# Fitting a minibinder to an RlpA-like barrel

Let's begin with a phenylalanine flanked by two glycines. Its ring offered a conspicuous hydrophobic foothold in a largely polar site on our target, an RlpA-like protein double-psi beta-barrel domain-containing protein.

Here was the target: MRKTIKSLAVLAAAAALPLTTSGTAWADIPFDQPVNGRATYYNDAGFGACGTQINAATQMLVAAPAAYWTTANPNNDPLCRGVSIRVSYNGRTITVPVVDKCPSCDSAHIDLSAPAFAQLADPGLGNIPVTWTFVRS

And here was the starting minibinder, 86 residues long: SLEELKERYVRELRNLAEESRSDPDYHIWAASLARQLERDFNRLRERSPEKAREFFEYILRKMEEEVRRNPALREYFERMKRKLEQ

The predicted pose of the binder on its target:
């Protein structure tokens, strides 16, 4: 009888591992799930969607498709908190941080910074088939 | 025209960014949105005026969502919308 009460107290302490904390930081980000899609590139500069100054002409970074963003003001979006995209094309693989949003991209289309794209392909190609994956950084 | 409307929206977002300099969250948000609108509209317009219009409507919906969440922006946003309807 008394040992069962102590076991319930232990279960209550284990239930204090909050179900809400394990799933809330990156809810609905499909980590480690490869997407067969396309990559383009861009080269402008200014405030990225995550609120930092960026330069897509000189820095390794990516703009993620609109469908994965969950907040109207993206500064505080889960995608801005330790999320990167791993991208593969023709045996080459890079990983670049998500710092910007591509509102015009469908859910399989990513927009790489110019130098990131150049690591994978000749910039003259403009739009390449890729496999890409959200990863934690 | 749709391009003239886009230019007006980009200008008004840049004005909002300047008017909100004392609030970094809104300053950054407005400046970033103006850049996104300019970049992606120009791309879409070259491929499809219909897609560019849909994108423009998407951007407007996102702006309205932020105003609902943040009443401090309401006056700026309503003023901007009135200017755009003229």
């Amino acid at each position: 009888m008394r040992k069962t009460i102590k076991s319930l107290a232990v279960l209550a302490a284990a239930a204090a591992l909050p179900l809400t904390t394990s799933g809330t930081a990156w809810a609905d980000i499909p980590f480690d799930q490869p997407v067969n899609g396309r990559a383009t590139y861009y080269n402008d500069a200014g405030f990225g969607a995550c609120g930092t100054q960026i330069n897509a002409a000189t820095q390794m970074l990516v703009a993620a498709p609109a469908a994965y963003w969950t907040t109207a003001n993206p500064n505080n979006d889960p995608l801005c908190r330790g999320v990167s995209i791993r991208v593969s094309y023709n045996g080459r693989t890079i990983t670049v941080p998500v710092v910007d949003k591509c509102p015009s991209c469908d859910s399989a289309h990513i927009d790489l910074s110019a130098p990131a794209f150049a690591q994978l392909a000749d910039p003259g190609l403009g739009n390449i088939p890729v496999t890409w994956t959200f990863v934690r950084s | 025209s749709l391009e003239e409307l886009k230019e007006r929206y980009v200008r008004e977002l840049r004005n909002l960014a300047e008017e909100s300099r004392s609030d970094p969250d809104y300053h950054i948000w407005a400046a970033s949105l103006a850049r996104q609108l300019e970049r992606d509209f120009n791309r879409l317009r070259e491929r499809s005026p219909e897609k560019a219009r849909e994108f423009f409507e998407y951007i407007l919906r996102k702006m309205e969502e932020e105003v609902r969440r943040n009443p401090a922006l309401r006056e700026y946003f309503e003023r901007m919308k009135r200017k755009l309807e003229q």

Every structure and outcome you'll meet was predicted by a model, and none was checked in the laboratory.

That phenylalanine was the target's F47, and the binder's second helix surrounded it with H27, I28, A31 and S32. Farther along that helix, R35, R39 and R43 paired with target aspartates, while the third helix reached the target's N73, K101 and P103. A script made each candidate by editing the best design so far, which I'll call the parent.

## R39L

The binder's R39, in helix 2, rested on the target's Y42, formed a salt bridge with D100 and hydrogen-bonded to the backbone of K101. The first candidate put leucine there.

Predicted binding was weaker, and the parent stayed. Leucine still lay against Y42, but a hydrocarbon side chain could supply neither polar interaction, which probably explained the cost.

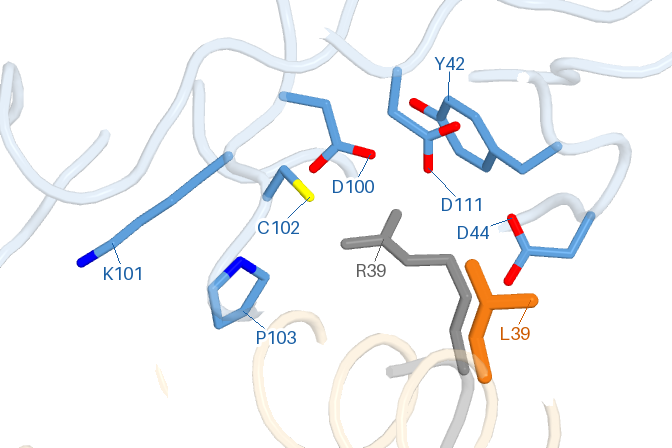
R39L beside target Y42, D100 and K101, with the old side chain in gray, the new one in orange and target residues in blue. Here and below, any dashes link polar atoms that lie close in one sampled model; the text counts only contacts that most of the models share.

## Y58F

Over on helix 3, the binder's Y58 hydrogen-bonded to the target's K101. Phenylalanine kept the ring and removed the hydroxyl.

This candidate was set aside with weaker predicted binding. F58 only grazed the target's P103, the binder shifted, and its S32 lost hold of target F47. The hydroxyl may have helped fix the starting orientation.

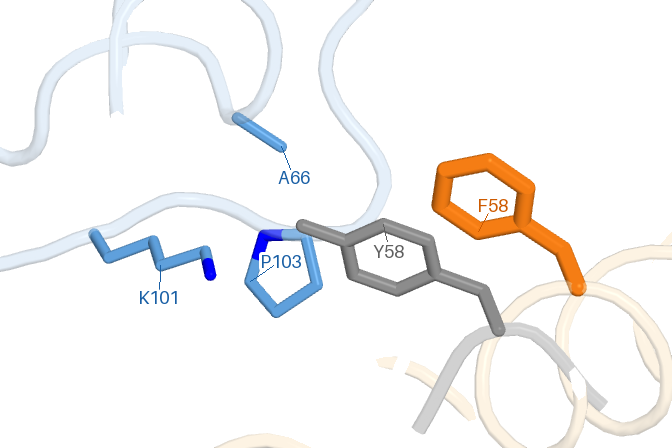
Y58F with target A66, K101 and P103.

## R39K

Now consider lysine in place of the binder's R39, keeping a positive charge where arginine met the target's Y42, D100 and K101.

Predicted binding became far weaker, and the model could not place the binder with confidence. Charge alone was apparently insufficient. Arginine's broad, hydrogen-bonding tip may have mattered, though the contacts did not explain why lysine cost more than leucine.

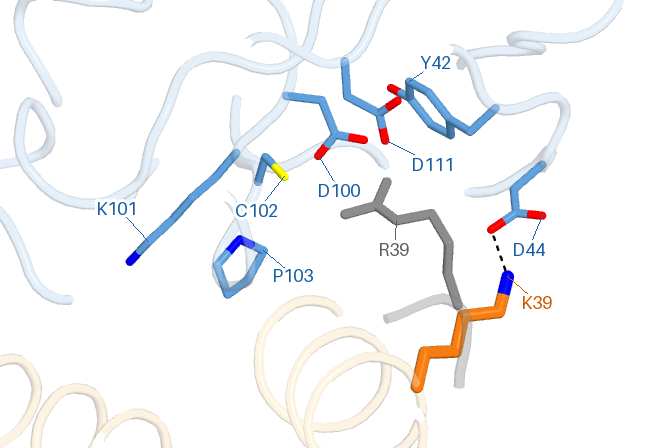
R39K with target Y42, D100, K101 and their neighbors.

## E19A

The binder's E19 sat in helix 1, without any consistent contact with the target. This edit trimmed it to alanine.

The result was far stronger predicted binding, and the candidate became the parent. A19 had no consistent partner either, but the interface changed elsewhere. In helix 1, L5 met the target's S104, while R8 and Y9 engaged its P103. The binder's L44 and F55 gave up their packing on that same loop. Removing a larger, charged side chain may have let helix 1 settle against the target.

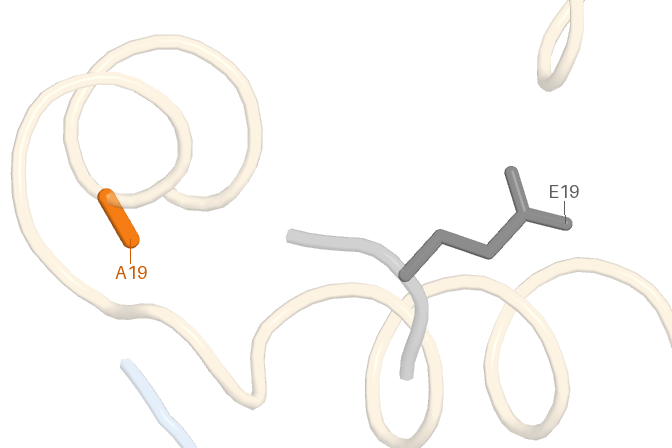
E19A, with the old binder laid onto the new pose and no target residue near enough to draw.

## N15R

One turn away, the binder's N15 leaned on the target's A72. The next candidate gave it arginine's length and positive charge.

Predicted binding grew stronger, so N15R joined E19A in the parent. R15 hydrogen-bonded to the backbone of target W69, and the binder's R8 now lay across target P103, S104 and D106. Those gains presumably outweighed bringing R15 near another positive charge, the target's K101.

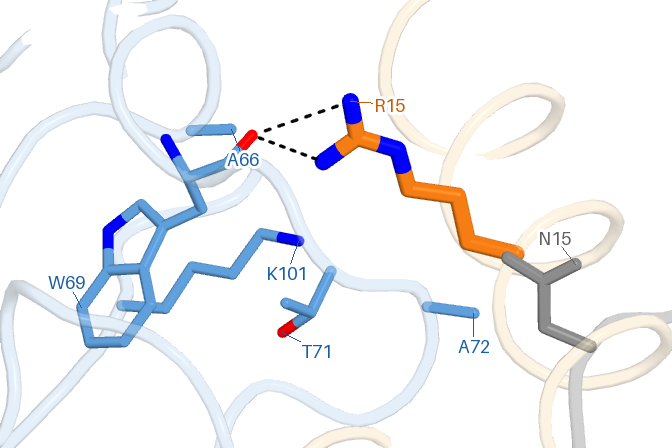
N15R among target W69, T71, A72 and K101.

## R39V

In this parent, the binder's R39 still touched target Y42, but its salt bridge went to D44. Here it became valine.

Far weaker predicted binding followed, with no reliable placement of the binder. Short, branched valine lacked arginine's reach and charge. Taken together, leucine, lysine and valine suggested a need for arginine's particular combination of length and bonding geometry.

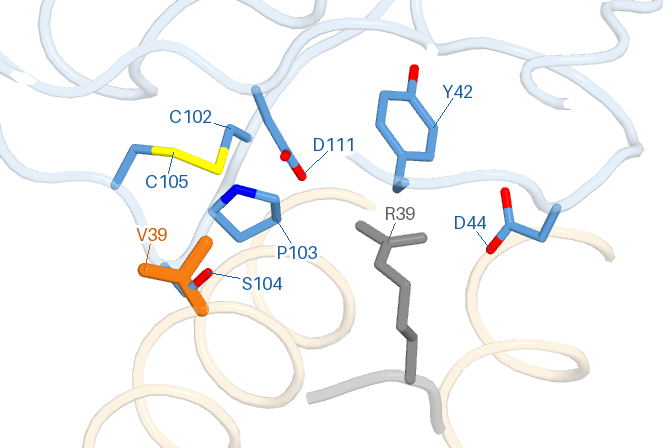
R39V laid onto the earlier design's pose, with target Y42, D44 and D111.

## A19W

By now the binder's A19 nestled against the target's A72 and N73. This candidate replaced its methyl group with tryptophan's double ring.

Binding was predicted to be far weaker. W19 touched N73, but the binder's R15 lost its bond to target W69, and its R8 and E12 each lost some packing. Recall the glutamate that started here: both results fitted a position where a small side chain let the helix lie close.

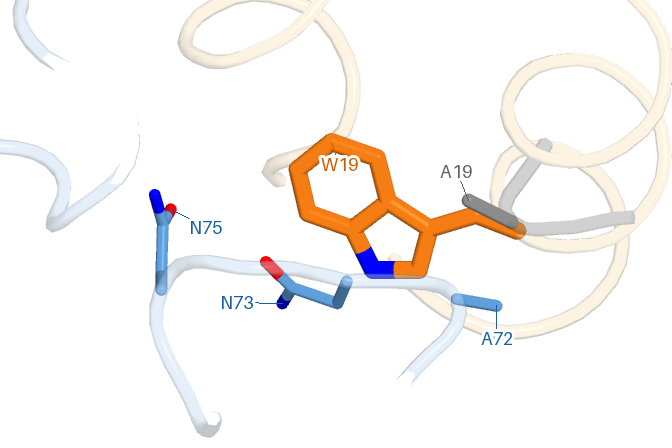
A19W beside target A72, N73 and N75.

## R8Y

Near the start of helix 1, the binder's R8 stretched along the target loop from P103 through D106. Tyrosine took its place.

This made predicted binding far weaker. Y8 found no lasting partner, the pose moved, and the binder's L5, Y9 and E12 lost contacts too. A rigid ring perhaps could not follow the loop as a flexible arginine did.

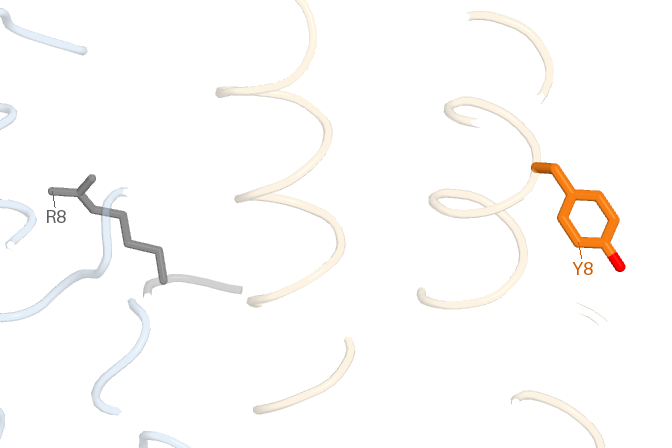
R8Y, with the old binder overlaid on the new pose and no target residue within drawing range.

## R8S

What about serine? It put a small polar group where the binder's R8 had lain along target P103, S104, C105 and D106.

Predicted binding was again far weaker. S8 did not engage the loop, and the binder shifted, losing helix 1 contacts while gaining some on helix 2. Serine was probably too short to stand in for arginine.

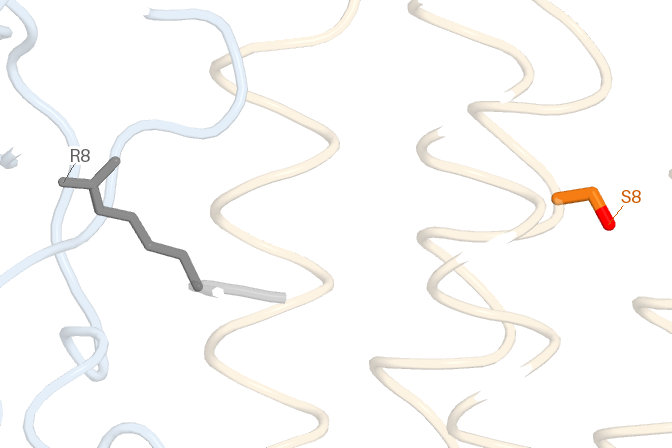
R8S, with the old binder laid onto the new pose and no target residue close enough to show.

## Y9L

Next door, the binder's Y9 packed against the target's P103. The edit exchanged its aromatic ring for leucine.

The candidate showed far weaker predicted binding. L9 made no stable contact, and as the binder moved, its L5 and R8 lost packing on the same loop. Aromatic rings often sit well against proline, and hydrophobicity alone seemed a poor substitute.

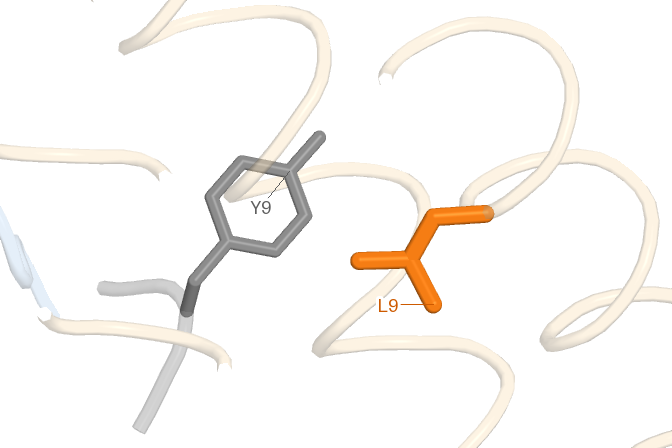
Y9L, with the old binder superimposed on the new pose and no target residue near enough to draw.

## L33Q

The binder's L33, in helix 2, only brushed the target's P103. This candidate carried a polar glutamine there.

Predicted binding came out weaker. Q33 had no regular target partner, the pose shifted, and the binder's R8 and E12 lost some packing. Leucine may have supported the arrangement of the binder's own helices, although the target contacts could not establish that.

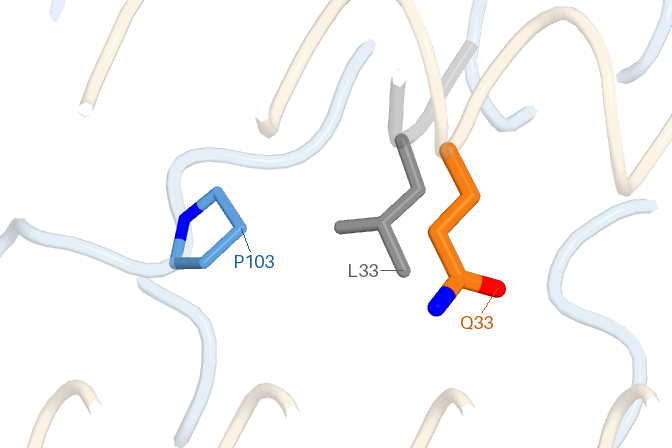
L33Q with target P103.

## D23N

In the loop between the first two helices, the binder's D23 rested on target N73 and hydrogen-bonded to both N73 and N76. Asparagine preserved its size and removed its charge.

With that edit, predicted binding was far weaker. N23 kept neither bond, the binder repositioned, and its distant L5 and R8 lost contacts. Aspartate offered two oxygens to accept hydrogen bonds from the target's amides, and turning one into a donor group probably spoiled the match.

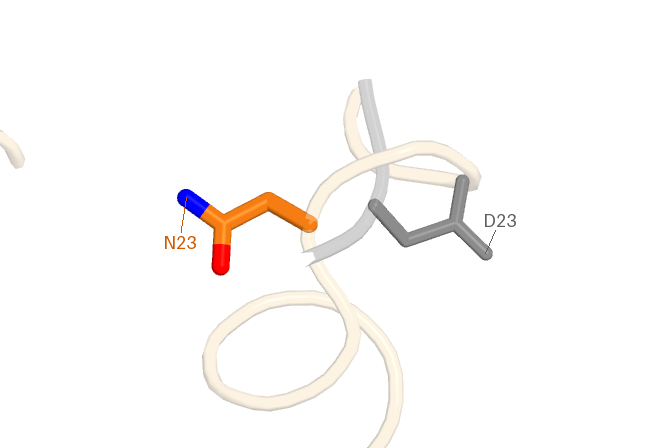
D23N, with the old binder laid onto the new pose and no target residue within drawing range.

## R8N

Another candidate placed asparagine at the binder's R8, the residue lying along target P103 through D106.

Far weaker binding was predicted. N8 held no steady contact, and the shifted binder lost interactions through L5, Y9 and E12. A ring, a hydroxyl and an amide had now produced the same pattern, suggesting that arginine's reach, perhaps with its charge near target D106, anchored helix 1.

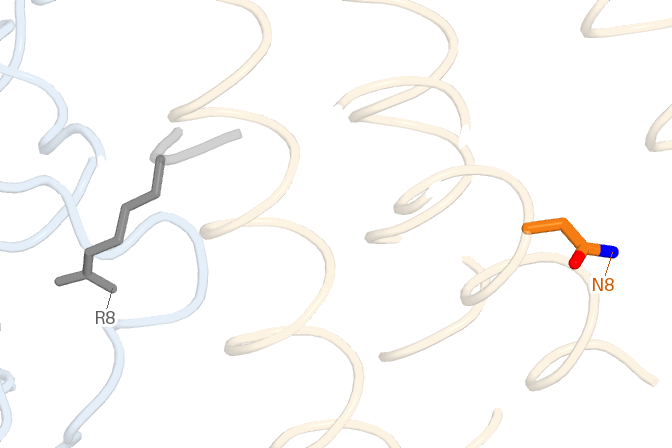
R8N, with the old binder overlaid on the new pose and no target residue close enough to show.

## E18F

The binder's E18, in helix 1, lay against the target's A72. Phenylalanine brought a large hydrophobic ring to that spot.

Predicted binding was weaker, leaving the parent unchanged. F18 did not settle on the target, and although the binder's R15 and W29 picked up A72, its R8 lost packing at the other end of the site. The ring may have nudged the helix out of its favored position.

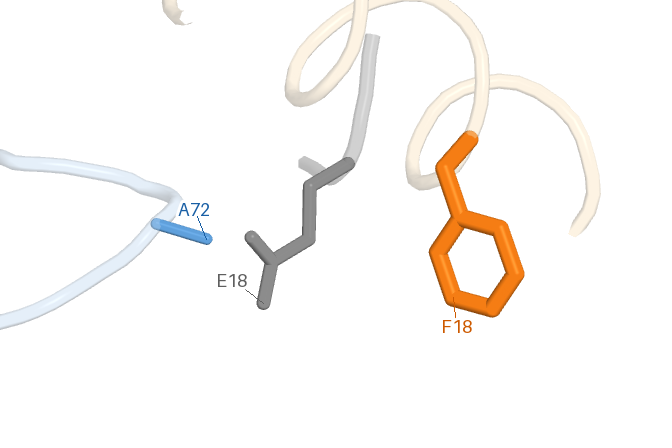
E18F beside target A72.

## W29F

On helix 2, the binder's W29 touched the target's A49, P74 and K101. This edit reduced it to a single aromatic ring.

Stronger predicted binding made this candidate the new parent. F29 kept target P74 and exchanged the other partners for A72 and N73. The binder's E12, R15 and A31 gained packing on target K101, A72 and F47, respectively, although its S32 lost a hydrogen bond. The smaller ring seemingly let both helices fit more snugly.

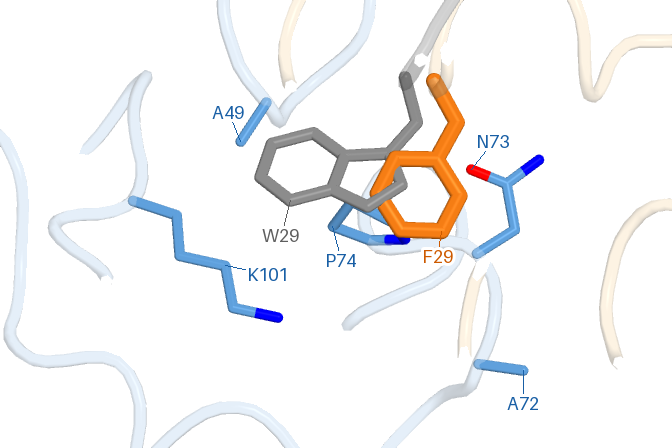
W29F among target A49, A72, N73, P74 and K101.

## E12D

The binder's E12, in helix 1, formed a salt bridge with target K101 and packed against both K101 and P103. Aspartate shortened it by one carbon.

Predicted binding was essentially unchanged, and the parent was retained. D12 lost the packing but preserved the salt bridge, while the binder's R8 rearranged its contacts. Charge appeared to matter more here than exact length.

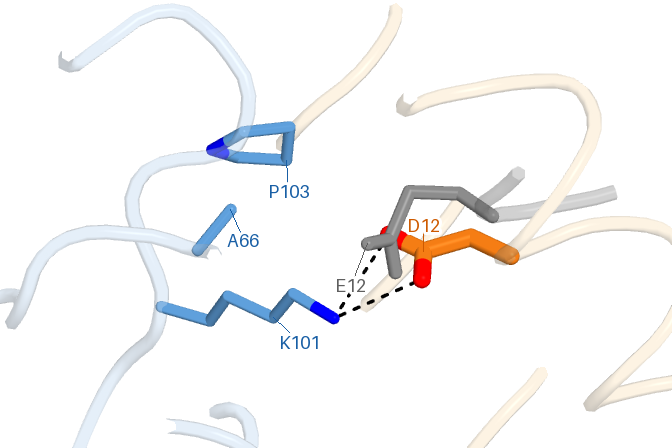
E12D with target A66, K101 and P103.

## Y26F

Early in helix 2, the binder's Y26 made only glancing contact with target N73. Phenylalanine removed its hydroxyl.

Predicted binding held about level, so the edit was not carried forward. F26 skimmed N73 just as tyrosine had, suggesting that this hydroxyl contributed little at the interface.

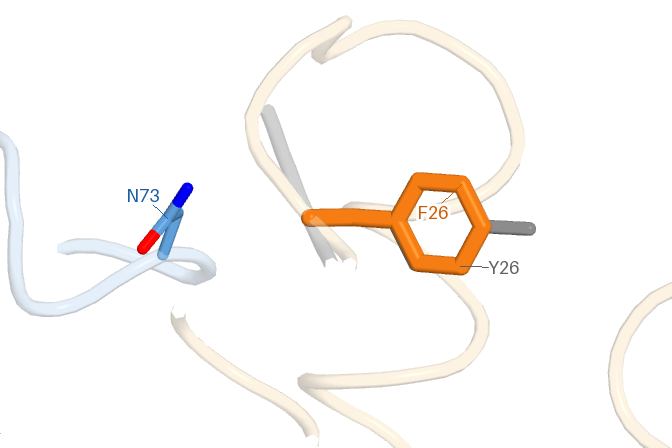
Y26F beside target N73.

## N15R, E19A and W29F together

The best design overall carried these three edits, and its predicted binding was far stronger than that of the starting design.

Here was its sequence: SLEELKERYVRELRRLAEASRSDPDYHIFAASLARQLERDFNRLRERSPEKAREFFEYILRKMEEEVRRNPALREYFERMKRKLEQ

Its interface was modelled with confidence and ran along helices 1 and 2 and their connecting loop. Helix 3 no longer supplied steady contacts.

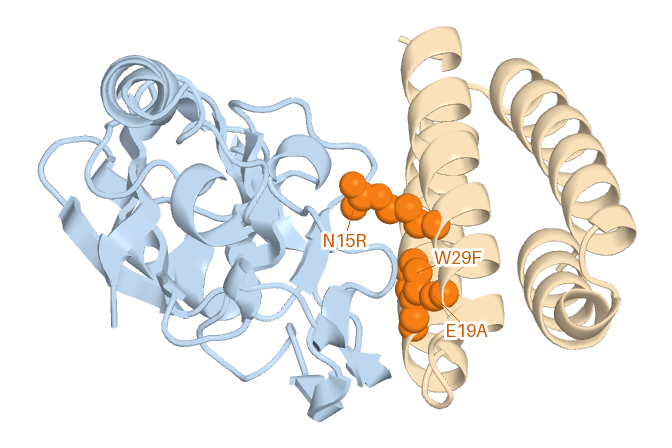
The whole final complex, with the target in pale blue, the binder in pale orange and the side chains from N15R, E19A and W29F as orange spheres.

So what did this target want? Along its loop from P103 to D106, the predictions favored a long arginine at binder position 8 and an aromatic ring at 9, supported by L5. Either acidic side chain served at binder position 12, opposite target K101.

Around the target's stretch from W69 to N76, they favored a binder with arginine at 15 to reach the backbone, a small alanine at 19, aspartate at 23 to accept hydrogen bonds, and phenylalanine over tryptophan at 29.

On helix 2, the binder's I28, A31 and S32 covered target F47, its Q36 and D40 added hydrogen bonds, and its R35, R39 and R43 met the target's acidic D44, D100 and D111. Of those binder positions only 39 was varied, and arginine was preferred to every replacement, including lysine.

The predictions argued against replacing the binder's R8 or R39, adding bulk at 19, neutralizing 23, or placing leucine at 9, phenylalanine at 18 or glutamine at 33. Above all, they favored side chains that let helix 1 lie against the target alongside helix 2, held at both ends.